A tryptophan lies exposed on a helix of the target, flanked by an arginine and a glycine, with a proline-bearing loop close by. This broad aromatic surface is the most distinctive feature of the site considered here. The target was a DUF1643 domain-containing protein from Planctomycetota, and the binder was a nanobody of 122 residues. Every structure and every outcome below was computed by a structure prediction model; no assay was performed.

Target sequence: MRGWATFDDTERYRYTLGRRWAPGGSRVCFCLLNPSTADAKVLDPTLTRCFGYAKRWGFSTMDVCNIFALRSTDPKGLRQVDDPIGPGNDAAIVKLAKRADLVIVGWGTHAKLKDRHTQVMDLLGPICAPKCLGVTKEGYPKHPLYLRADLEPMAM

Starting nanobody sequence: QVQLQESGGGLVQAGGSLRLSCAKSGRDSVIFSMGWFRQAPGKEREFVAAIKLFARKSNYADSVKGRFTILRDKGMNTAYLQMNSLEPEDTAVYYCAASPAPHGFRPDKTFWGQGTQVTVSS

Folding the sequences together gives this model.
Amino acid sequence: MRGWATFDDTERYRYTLGRRWAPGGSRVCFCLLNPSTADAKVLDPTLTRCFGYAKRWGFSTMDVCNIFALRSTDPKGLRQVDDPIGPGNDAAIVKLAKRADLVIVGWGTHAKLKDRHTQVMDLLGPICAPKCLGVTKEGYPKHPLYLRADLEPMAM
Amino acid sequence: QVQLQESGGGLVQAGGSLRLSCAKSGRDSVIFSMGWFRQAPGKEREFVAAIKLFARKSNYADSVKGRFTILRDKGMNTAYLQMNSLEPEDTAVYYCAASPAPHGFRPDKTFWGQGTQVTVSS
Repeated sequence: MRGWATFDDTERYRYTLGRRWAPGGSRVCFCLLNPSTADAKVLDPTLTRCFGYAKRWGFSTMDVCNIFALRSTDPKGLRQVDDPIGPGNDAAIVKLAKRADLVIVGWGTHAKLKDRHTQVMDLLGPICAPKCLGVTKEGYPKHPLYLRADLEPMAM
Repeated sequence: QVQLQESGGGLVQAGGSLRLSCAKSGRDSVIFSMGWFRQAPGKEREFVAAIKLFARKSNYADSVKGRFTILRDKGMNTAYLQMNSLEPEDTAVYYCAASPAPHGFRPDKTFWGQGTQVTVSS
């Protein structure tokens, strides 16, 4: 398995993360809330679950981006800084979505901060029809942590 | 809902070739596999070939191995069945199938085309 991640100069923002475990070139992109502890070498529990989905679905490569690029283990950290998004984050989302064969969104209700969920849907709309793993009562795509391992992508 | 449209059927002499196409449309389901089943007169519908779209892995019935090839386009919206060295026993209605499940063609979830006739004359 190969792993990579890209950061800004301060390493406070992680813009992309990827894993490749097979040849063949098919790519799934997960667009989630914000990075936690994962990097080029180590997956966190959320990305371990996403990797499980990607393997089960037959992909050879997983890309990960986030609607907020600020690294934080707690979503409350997003409200404690002036810029949780990161200046390079929109470009990173667009780049990964354009090369993906399937885009899964899963950012949960915290995505309403700064109206970010709407901004990212506007970025994705010209590129793809994103899918999700479920929808909350409020209409947000469910975050993959603690979801069943055998879910299939669905329309939003 | 996913909709499937087959084309490419027809009449061909034994030893000849045909290429079937199946275009899928609809946006609500992710399709993991596309494939072909066939039904000859007086027989039950039988599996012919399938391809897992993202893995690009193909599987074939023993009776068609080496003669038939299933392919998909780069956009993953069309599956093709290249049928070479056709025999009269290949005469059947060929049905396109699409599965929204990662594994197999479950009867309760599979989308089906209307079928296209392939007739192989001796």

Residues were numbered sequentially along each chain. The tryptophan is Trp57 of the target. In the starting model, the binder's Phe32 (CDR1) and Pro102 (CDR3) both packed against it, Phe32 also touching the target's Pro153 and Pro102 its Glu152. Elsewhere in CDR1, Val30 packed on the target's Leu102, Lys131 and Pro153, and the backbone of Arg27 hydrogen-bonded to Lys131. In CDR2, Phe54 packed on target residues Phe59 and Asp101 while its backbone hydrogen-bonded to Ser26, and Ala55 paired backbone to backbone with Gly58. The framework residue Met76 packed on Asp101. This design was the first current lead.

## Mutant 1: F32H and K109H

With F32H and K109H, predicted binding was weakened by a large margin relative to the current lead, which was retained. Phe32 had packed on the target's Trp57 and Pro153; Lys109, in CDR3, had no steady contact to lose. The model no longer placed the mutant with confidence. Histidine is aromatic but more polar than phenylalanine, which probably suited this greasy pocket poorly.

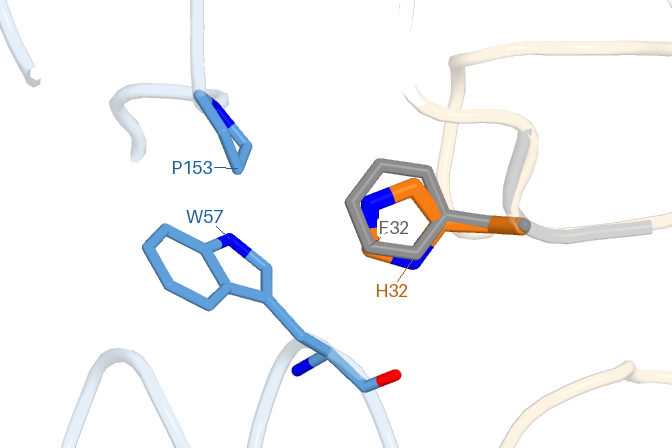
Close-up of F32H laid onto the earlier design's pose, with the old side chain in gray, the new one in orange and target residues Trp57 and Pro153 in blue. In every panel, a dashed line is a polar contact in that particular model; the text follows the consensus of the predictions, so the two can differ.

## Mutant 2: P102V and H103D

The verdict on P102V with H103D was a predicted equivalent binder, and the current lead stayed as it was. In CDR3, Val102 kept packing on the target's Glu152, exchanged Trp57 for Arg56, and gained a backbone hydrogen bond to Glu152. His103 had only grazed Arg56; Asp103 came near Glu152, a like charge. The new bond and the unfavorable charge may have offset each other.

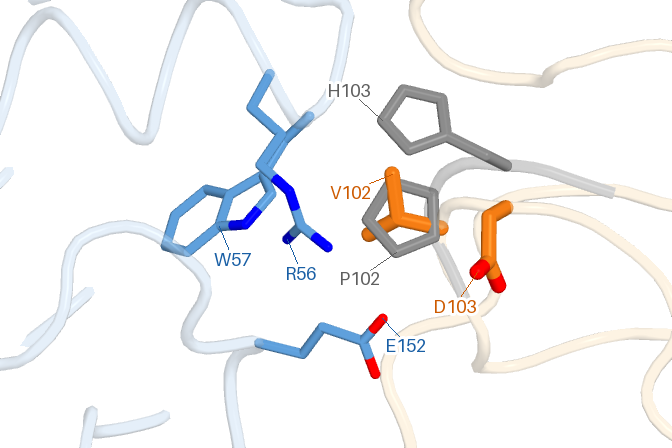
Close-up of P102V and H103D with target residues Arg56, Trp57 and Glu152.

## Mutant 3: F54L, P102V and H103F

Following F54L, P102V and H103F, the binder was predicted to bind the target far more weakly, and the current lead was kept. Phe54 had covered the target's Phe59 and Asp101 from CDR2. No reliable placement remained for any of the three new side chains. Leucine is greasy but has no aromatic ring, a possible reason for the loss, although H103F was also untested alone.

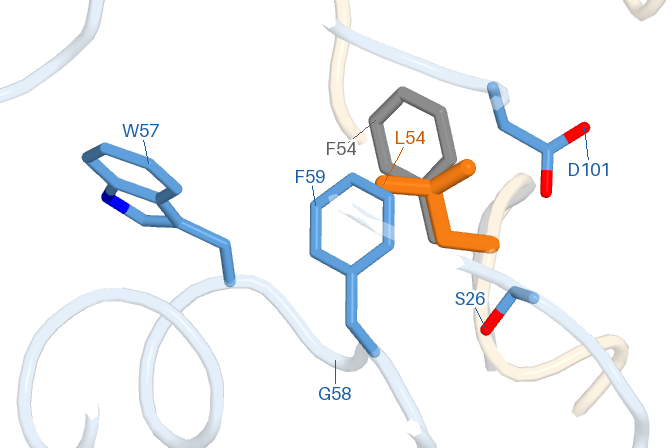
Close-up of F54L laid onto the earlier design's pose, with target residues Ser26, Trp57, Gly58, Phe59 and Asp101.

## Mutant 4: V30Q, A55L and P100K

Given V30Q, A55L and P100K, the binder would likely bind the target far worse, so the current lead stood. Val30 had packed on the target's Leu102, Lys131 and Pro153, Ala55 had sat tightly against Gly58, and Pro100 of CDR3 had merely brushed Glu152. The modelled complex became uncertain. Polar glutamine in a greasy contact and bulky leucine in a close one are both plausible causes, and the mutant could not separate them.

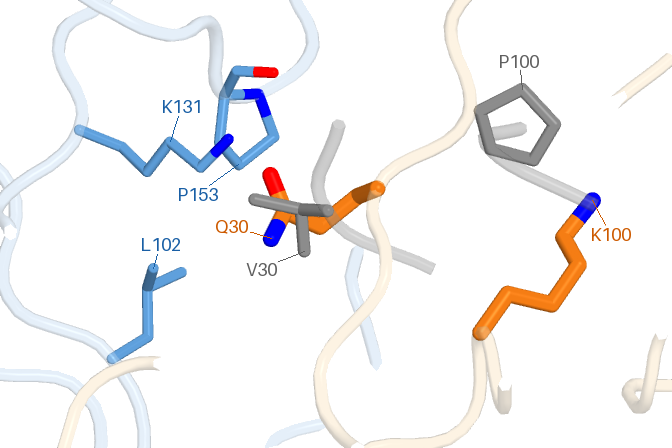
Close-up of V30Q and P100K with target residues Leu102, Lys131 and Pro153.

## Mutant 5: F32V, F54W and P102N

The model suggested that F32V, F54W and P102N together strongly hindered recognition of the target; the current lead was unchanged. The binder moved to another surface, where Val32 packed on the target's Arg12, Trp54 lay among Arg12, Ser36, Thr37, Arg71, Ser72 and Thr73, and the Asn102 side chain hydrogen-bonded to the backbone of Asp9. Tryptophan is aromatic but larger than phenylalanine, so an aromatic ring at position 54 was evidently not sufficient in this combination.

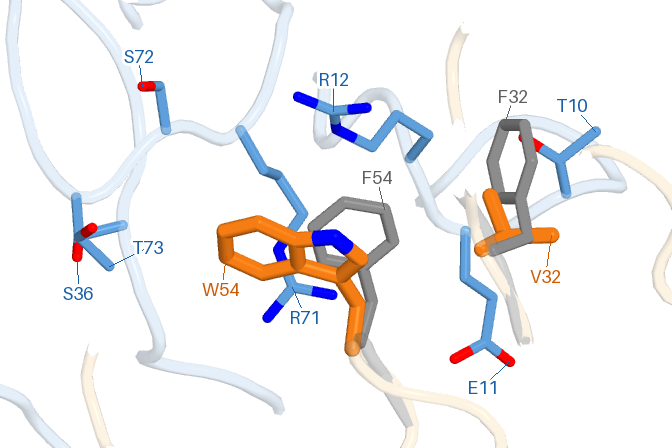
Close-up of F54W and F32V, with the old binder laid onto the new pose and target residues Thr10, Glu11, Arg12, Ser36, Arg71, Ser72 and Thr73.

## Mutant 6: A101S and H103D

A101S with H103D can be thought of as a predicted upgrade to binding, and this mutant became the current lead. Ser101, like Ala101 before it, only grazed the target's Glu152. Asp103 formed a salt bridge with Arg56 while remaining close to the like-charged Glu152. Attraction between opposite charges probably helped, though A101S was present too.

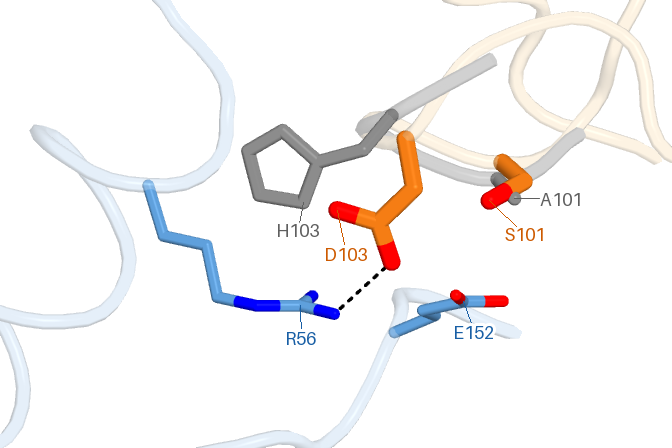
Close-up of H103D and A101S with target residues Arg56 and Glu152.

## Mutant 7: K52E, P100A and D103T

With K52E, P100A and D103T, predicted binding was weakened greatly relative to the current lead, which was retained. Position 52 in CDR2 had no steady contact before or after, and position 100 still only brushed the target's Glu152. Thr103 lost the salt bridge to Arg56, and the pose shifted. Loss of the charge pair may have contributed, but the three replacements were not separated.

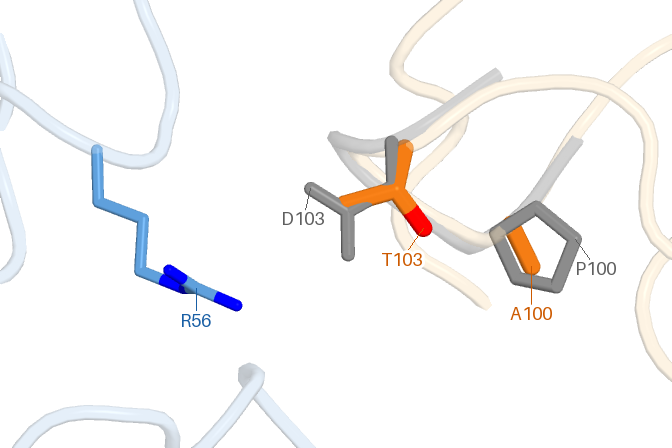
Close-up of D103T and P100A with target residue Arg56.

## Mutant 8: S101Y, P102E and D103Q

The verdict on S101Y, P102E and D103Q was a predicted, severely impaired binder; the current lead stood. Pro102 had packed on the target's Arg56, Trp57 and Glu152, and Asp103 had paired with Arg56. No dependable arrangement replaced these contacts. Glu102 would have placed a negative charge near Glu152, a likely source of repulsion.

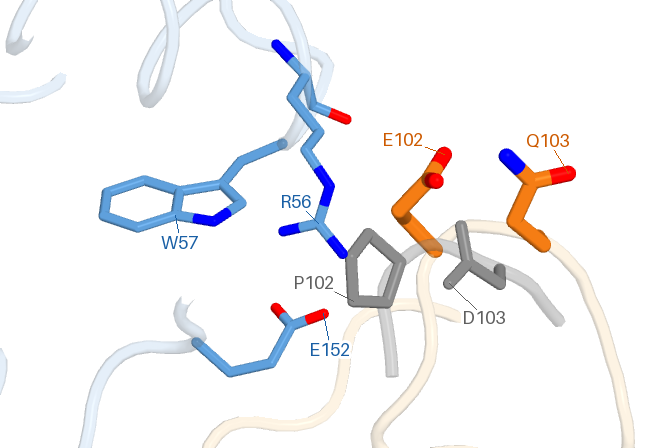
Close-up of P102E and D103Q with target residues Arg56, Trp57 and Glu152.

## Mutant 9: V30L, P100R and D103Y

Following V30L, P100R and D103Y, the binder was predicted to bind the target much more weakly, and the current lead was kept. The Val30 packing on Leu102, Lys131 and Pro153 of the target and the Asp103 pairing with Arg56 were no longer modelled with confidence. Tyrosine carries no charge to pair with arginine, and leucine is larger than valine; either change could have mattered.

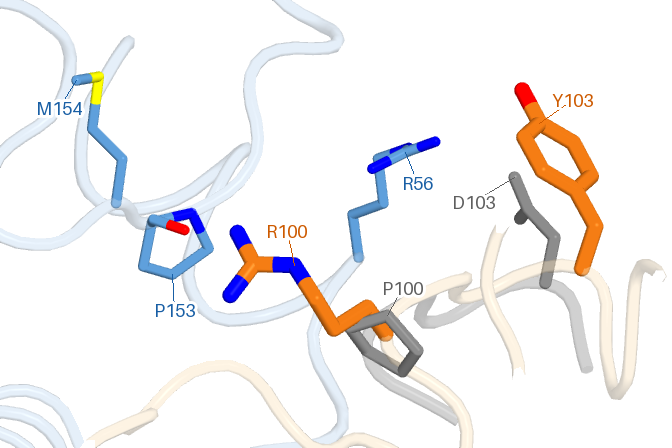
Close-up of D103Y and P100R laid onto the earlier design's pose, with target residues Arg56, Pro153 and Met154.

## Mutant 10: F32L, F54I and S101I

Given F32L, F54I and S101I, the binder would likely bind the target far worse, so the current lead was unchanged. Phe32 had packed on the target's Trp57 and Pro153, and Phe54 on Ser26, Phe59 and Asp101. The replacements yielded no trustworthy pose. Both aromatic rings were exchanged for aliphatic chains, which probably filled the two sites less well.

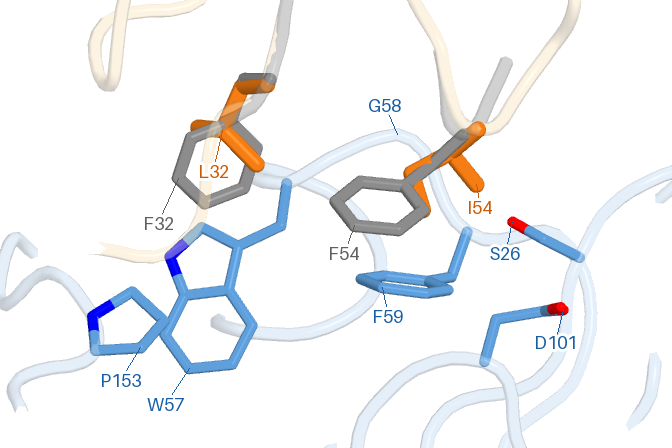
Close-up of F54I and F32L laid onto the earlier design's pose, with target residues Ser26, Trp57, Gly58, Phe59, Asp101 and Pro153.

## Mutant 11: F54M and P102D

The model suggested that F54M and P102D together strongly hindered recognition of the target, and the current lead was retained. The contacts of Phe54 and those of Pro102 with Arg56, Trp57 and Glu152 could not be confidently re-established. Asp102 would have brought a like charge towards Glu152, while methionine lacks a ring; the mutant did not show which mattered more.

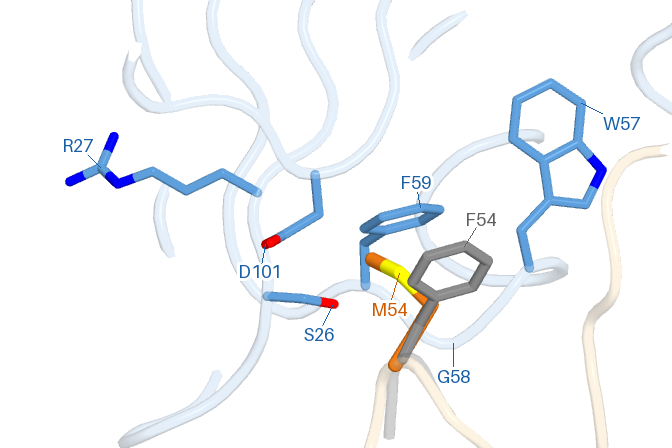
Close-up of F54M laid onto the earlier design's pose, with target residues Ser26, Arg27, Trp57, Gly58, Phe59 and Asp101.

## Mutant 12: P102V and D108G

P102V with D108G can be thought of as a predicted neutral change for binding, and the current lead stayed in place. Val102 kept its packing on the target's Trp57 and gained a backbone hydrogen bond to Glu152, but lost its packing on Arg56 and Glu152. Position 108, in CDR3, had no steady contact in either model. Gain and loss may simply have balanced.

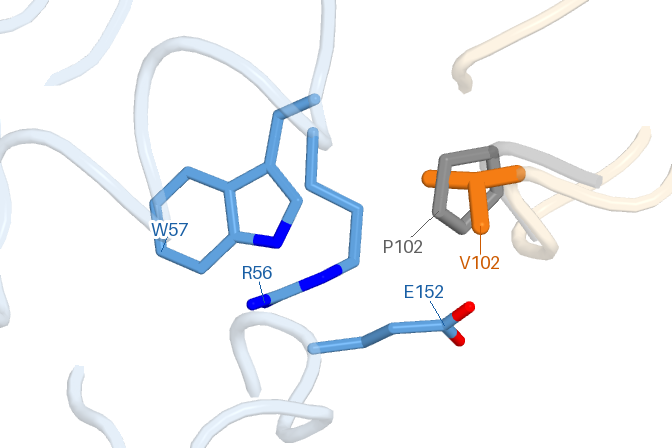
Close-up of P102V with target residues Arg56, Trp57 and Glu152.

## Mutant 13: S29Y, K52R and P102V

With S29Y, K52R and P102V, predicted binding was improved relative to the current lead, and this mutant replaced it. Val102 packed on the target's Trp57 and Glu152 and added a backbone hydrogen bond to Glu152. Tyr29, in CDR1, only grazed Lys131, as Ser29 had, and Arg52 made no steady contact. The salt bridge from Asp103 to Arg56 disappeared, so the contacts did not fully explain the gain.

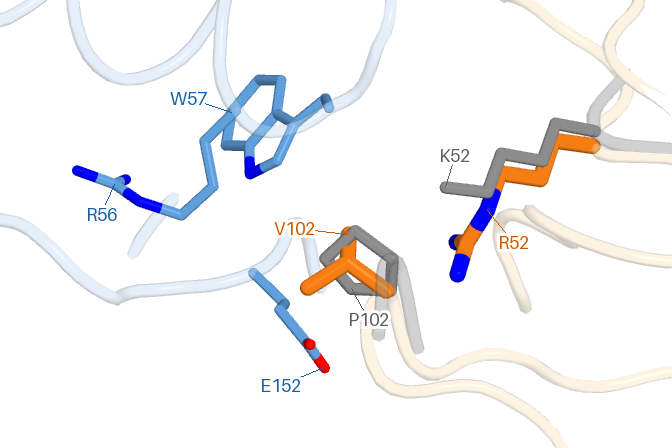
Close-up of P102V and K52R with target residues Arg56, Trp57 and Glu152.

## Mutant 14: Y29R, F54L and P100A

The verdict on Y29R, F54L and P100A was a predicted, severely impaired binder; the current lead stood. Phe54 had packed on the target's Ser26 and Phe59, whereas positions 29 and 100 had made only marginal contacts with Lys131 and Glu152. Confidence in the pose was lost. The missing aromatic ring at position 54 is a plausible cause, and Arg29 would also have brought a like charge near Lys131.

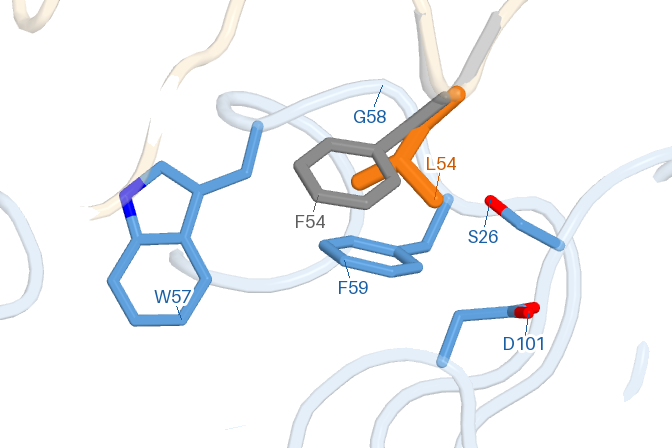
Close-up of F54L laid onto the earlier design's pose, with target residues Ser26, Trp57, Gly58, Phe59 and Asp101.

## Mutant 15: F54T and S101N

Following F54T and S101N, the binder was predicted to bind the target far more weakly, and the current lead was kept. The Phe54 packing on Ser26 and Phe59 of the target was not confidently replaced, nor was the slight contact of Ser101 with Glu152. Threonine is smaller and more polar than phenylalanine, and probably covered Phe59 poorly.

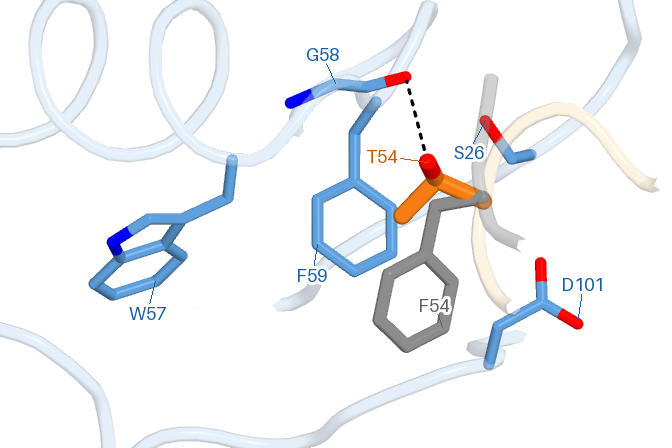
Close-up of F54T with target residues Ser26, Trp57, Gly58, Phe59 and Asp101.

## Mutant 16: R27Y and F32V

Given R27Y and F32V, the binder would likely bind the target far worse, so the current lead remained. Tyr27 kept the backbone hydrogen bond to the target's Lys131 but lost packing on Ala129, and Val32 made no steady contact where Phe32 had covered Trp57 and Pro153. New hydrogen bonds from Arg52 to the backbone of Arg56 and from Ser101 to Glu152 did not compensate. Valine was probably too small to fill the site of Phe32.

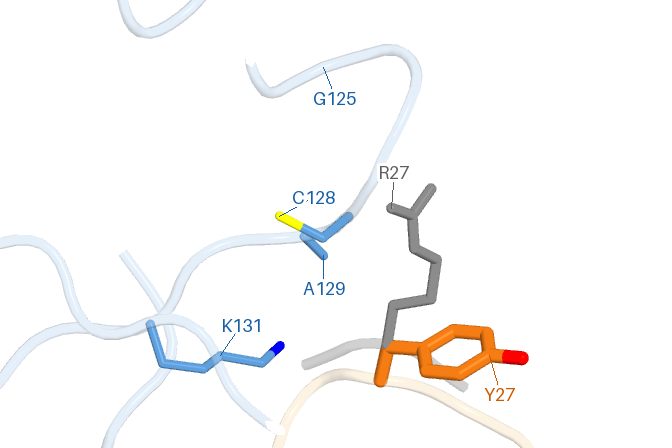
Close-up of R27Y with target residues Gly125, Cys128, Ala129 and Lys131.

## The final design and what the target favored

The best design was therefore mutant 13, carrying S29Y, K52R, A101S, P102V and H103D. Its predicted binding was far better than that of the starting nanobody, and its interface was modelled with confidence.

Final nanobody sequence: QVQLQESGGGLVQAGGSLRLSCAKSGRDYVIFSMGWFRQAPGKEREFVAAIRLFARKSNYADSVKGRFTILRDKGMNTAYLQMNSLEPEDTAVYYCAASPSVDGFRPDKTFWGQGTQVTVSS

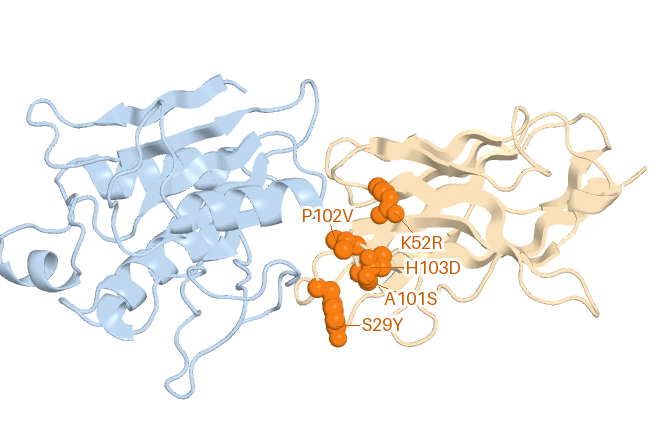
The whole final complex, with the target in pale blue, the binder in pale orange and the side chains that differ from the start shown as orange spheres.

The predictions favored a binder that covered Trp57 and Pro153 of the target with a greasy aromatic side chain at position 32. Histidine, valine and leucine there all accompanied large losses. Phenylalanine was likewise favored at position 54, against Ser26 and Phe59; leucine, isoleucine, methionine, threonine and the larger tryptophan all appeared in much weaker mutants. None of these replacements was tested alone, so the lesson rests on repetition rather than isolation.

At position 102, a compact greasy residue was favored beside Trp57 and Glu152. Valine appeared in the final design and in two neutral mutants, its one poor result coming alongside F54L and H103F. Acidic residues were best avoided there, given Glu152, and asparagine also fared badly in company. Valine at position 30 and alanine at position 55 were the safer choices, since their replacements occurred only in much weaker combinations.

Aspartate at position 103 was favored more tentatively. It could pair with Arg56, yet it lay near Glu152, and the final design was predicted to bind better without that salt bridge. The benefits of Tyr29, Arg52 and Ser101 were never isolated, and their contacts offered little explanation.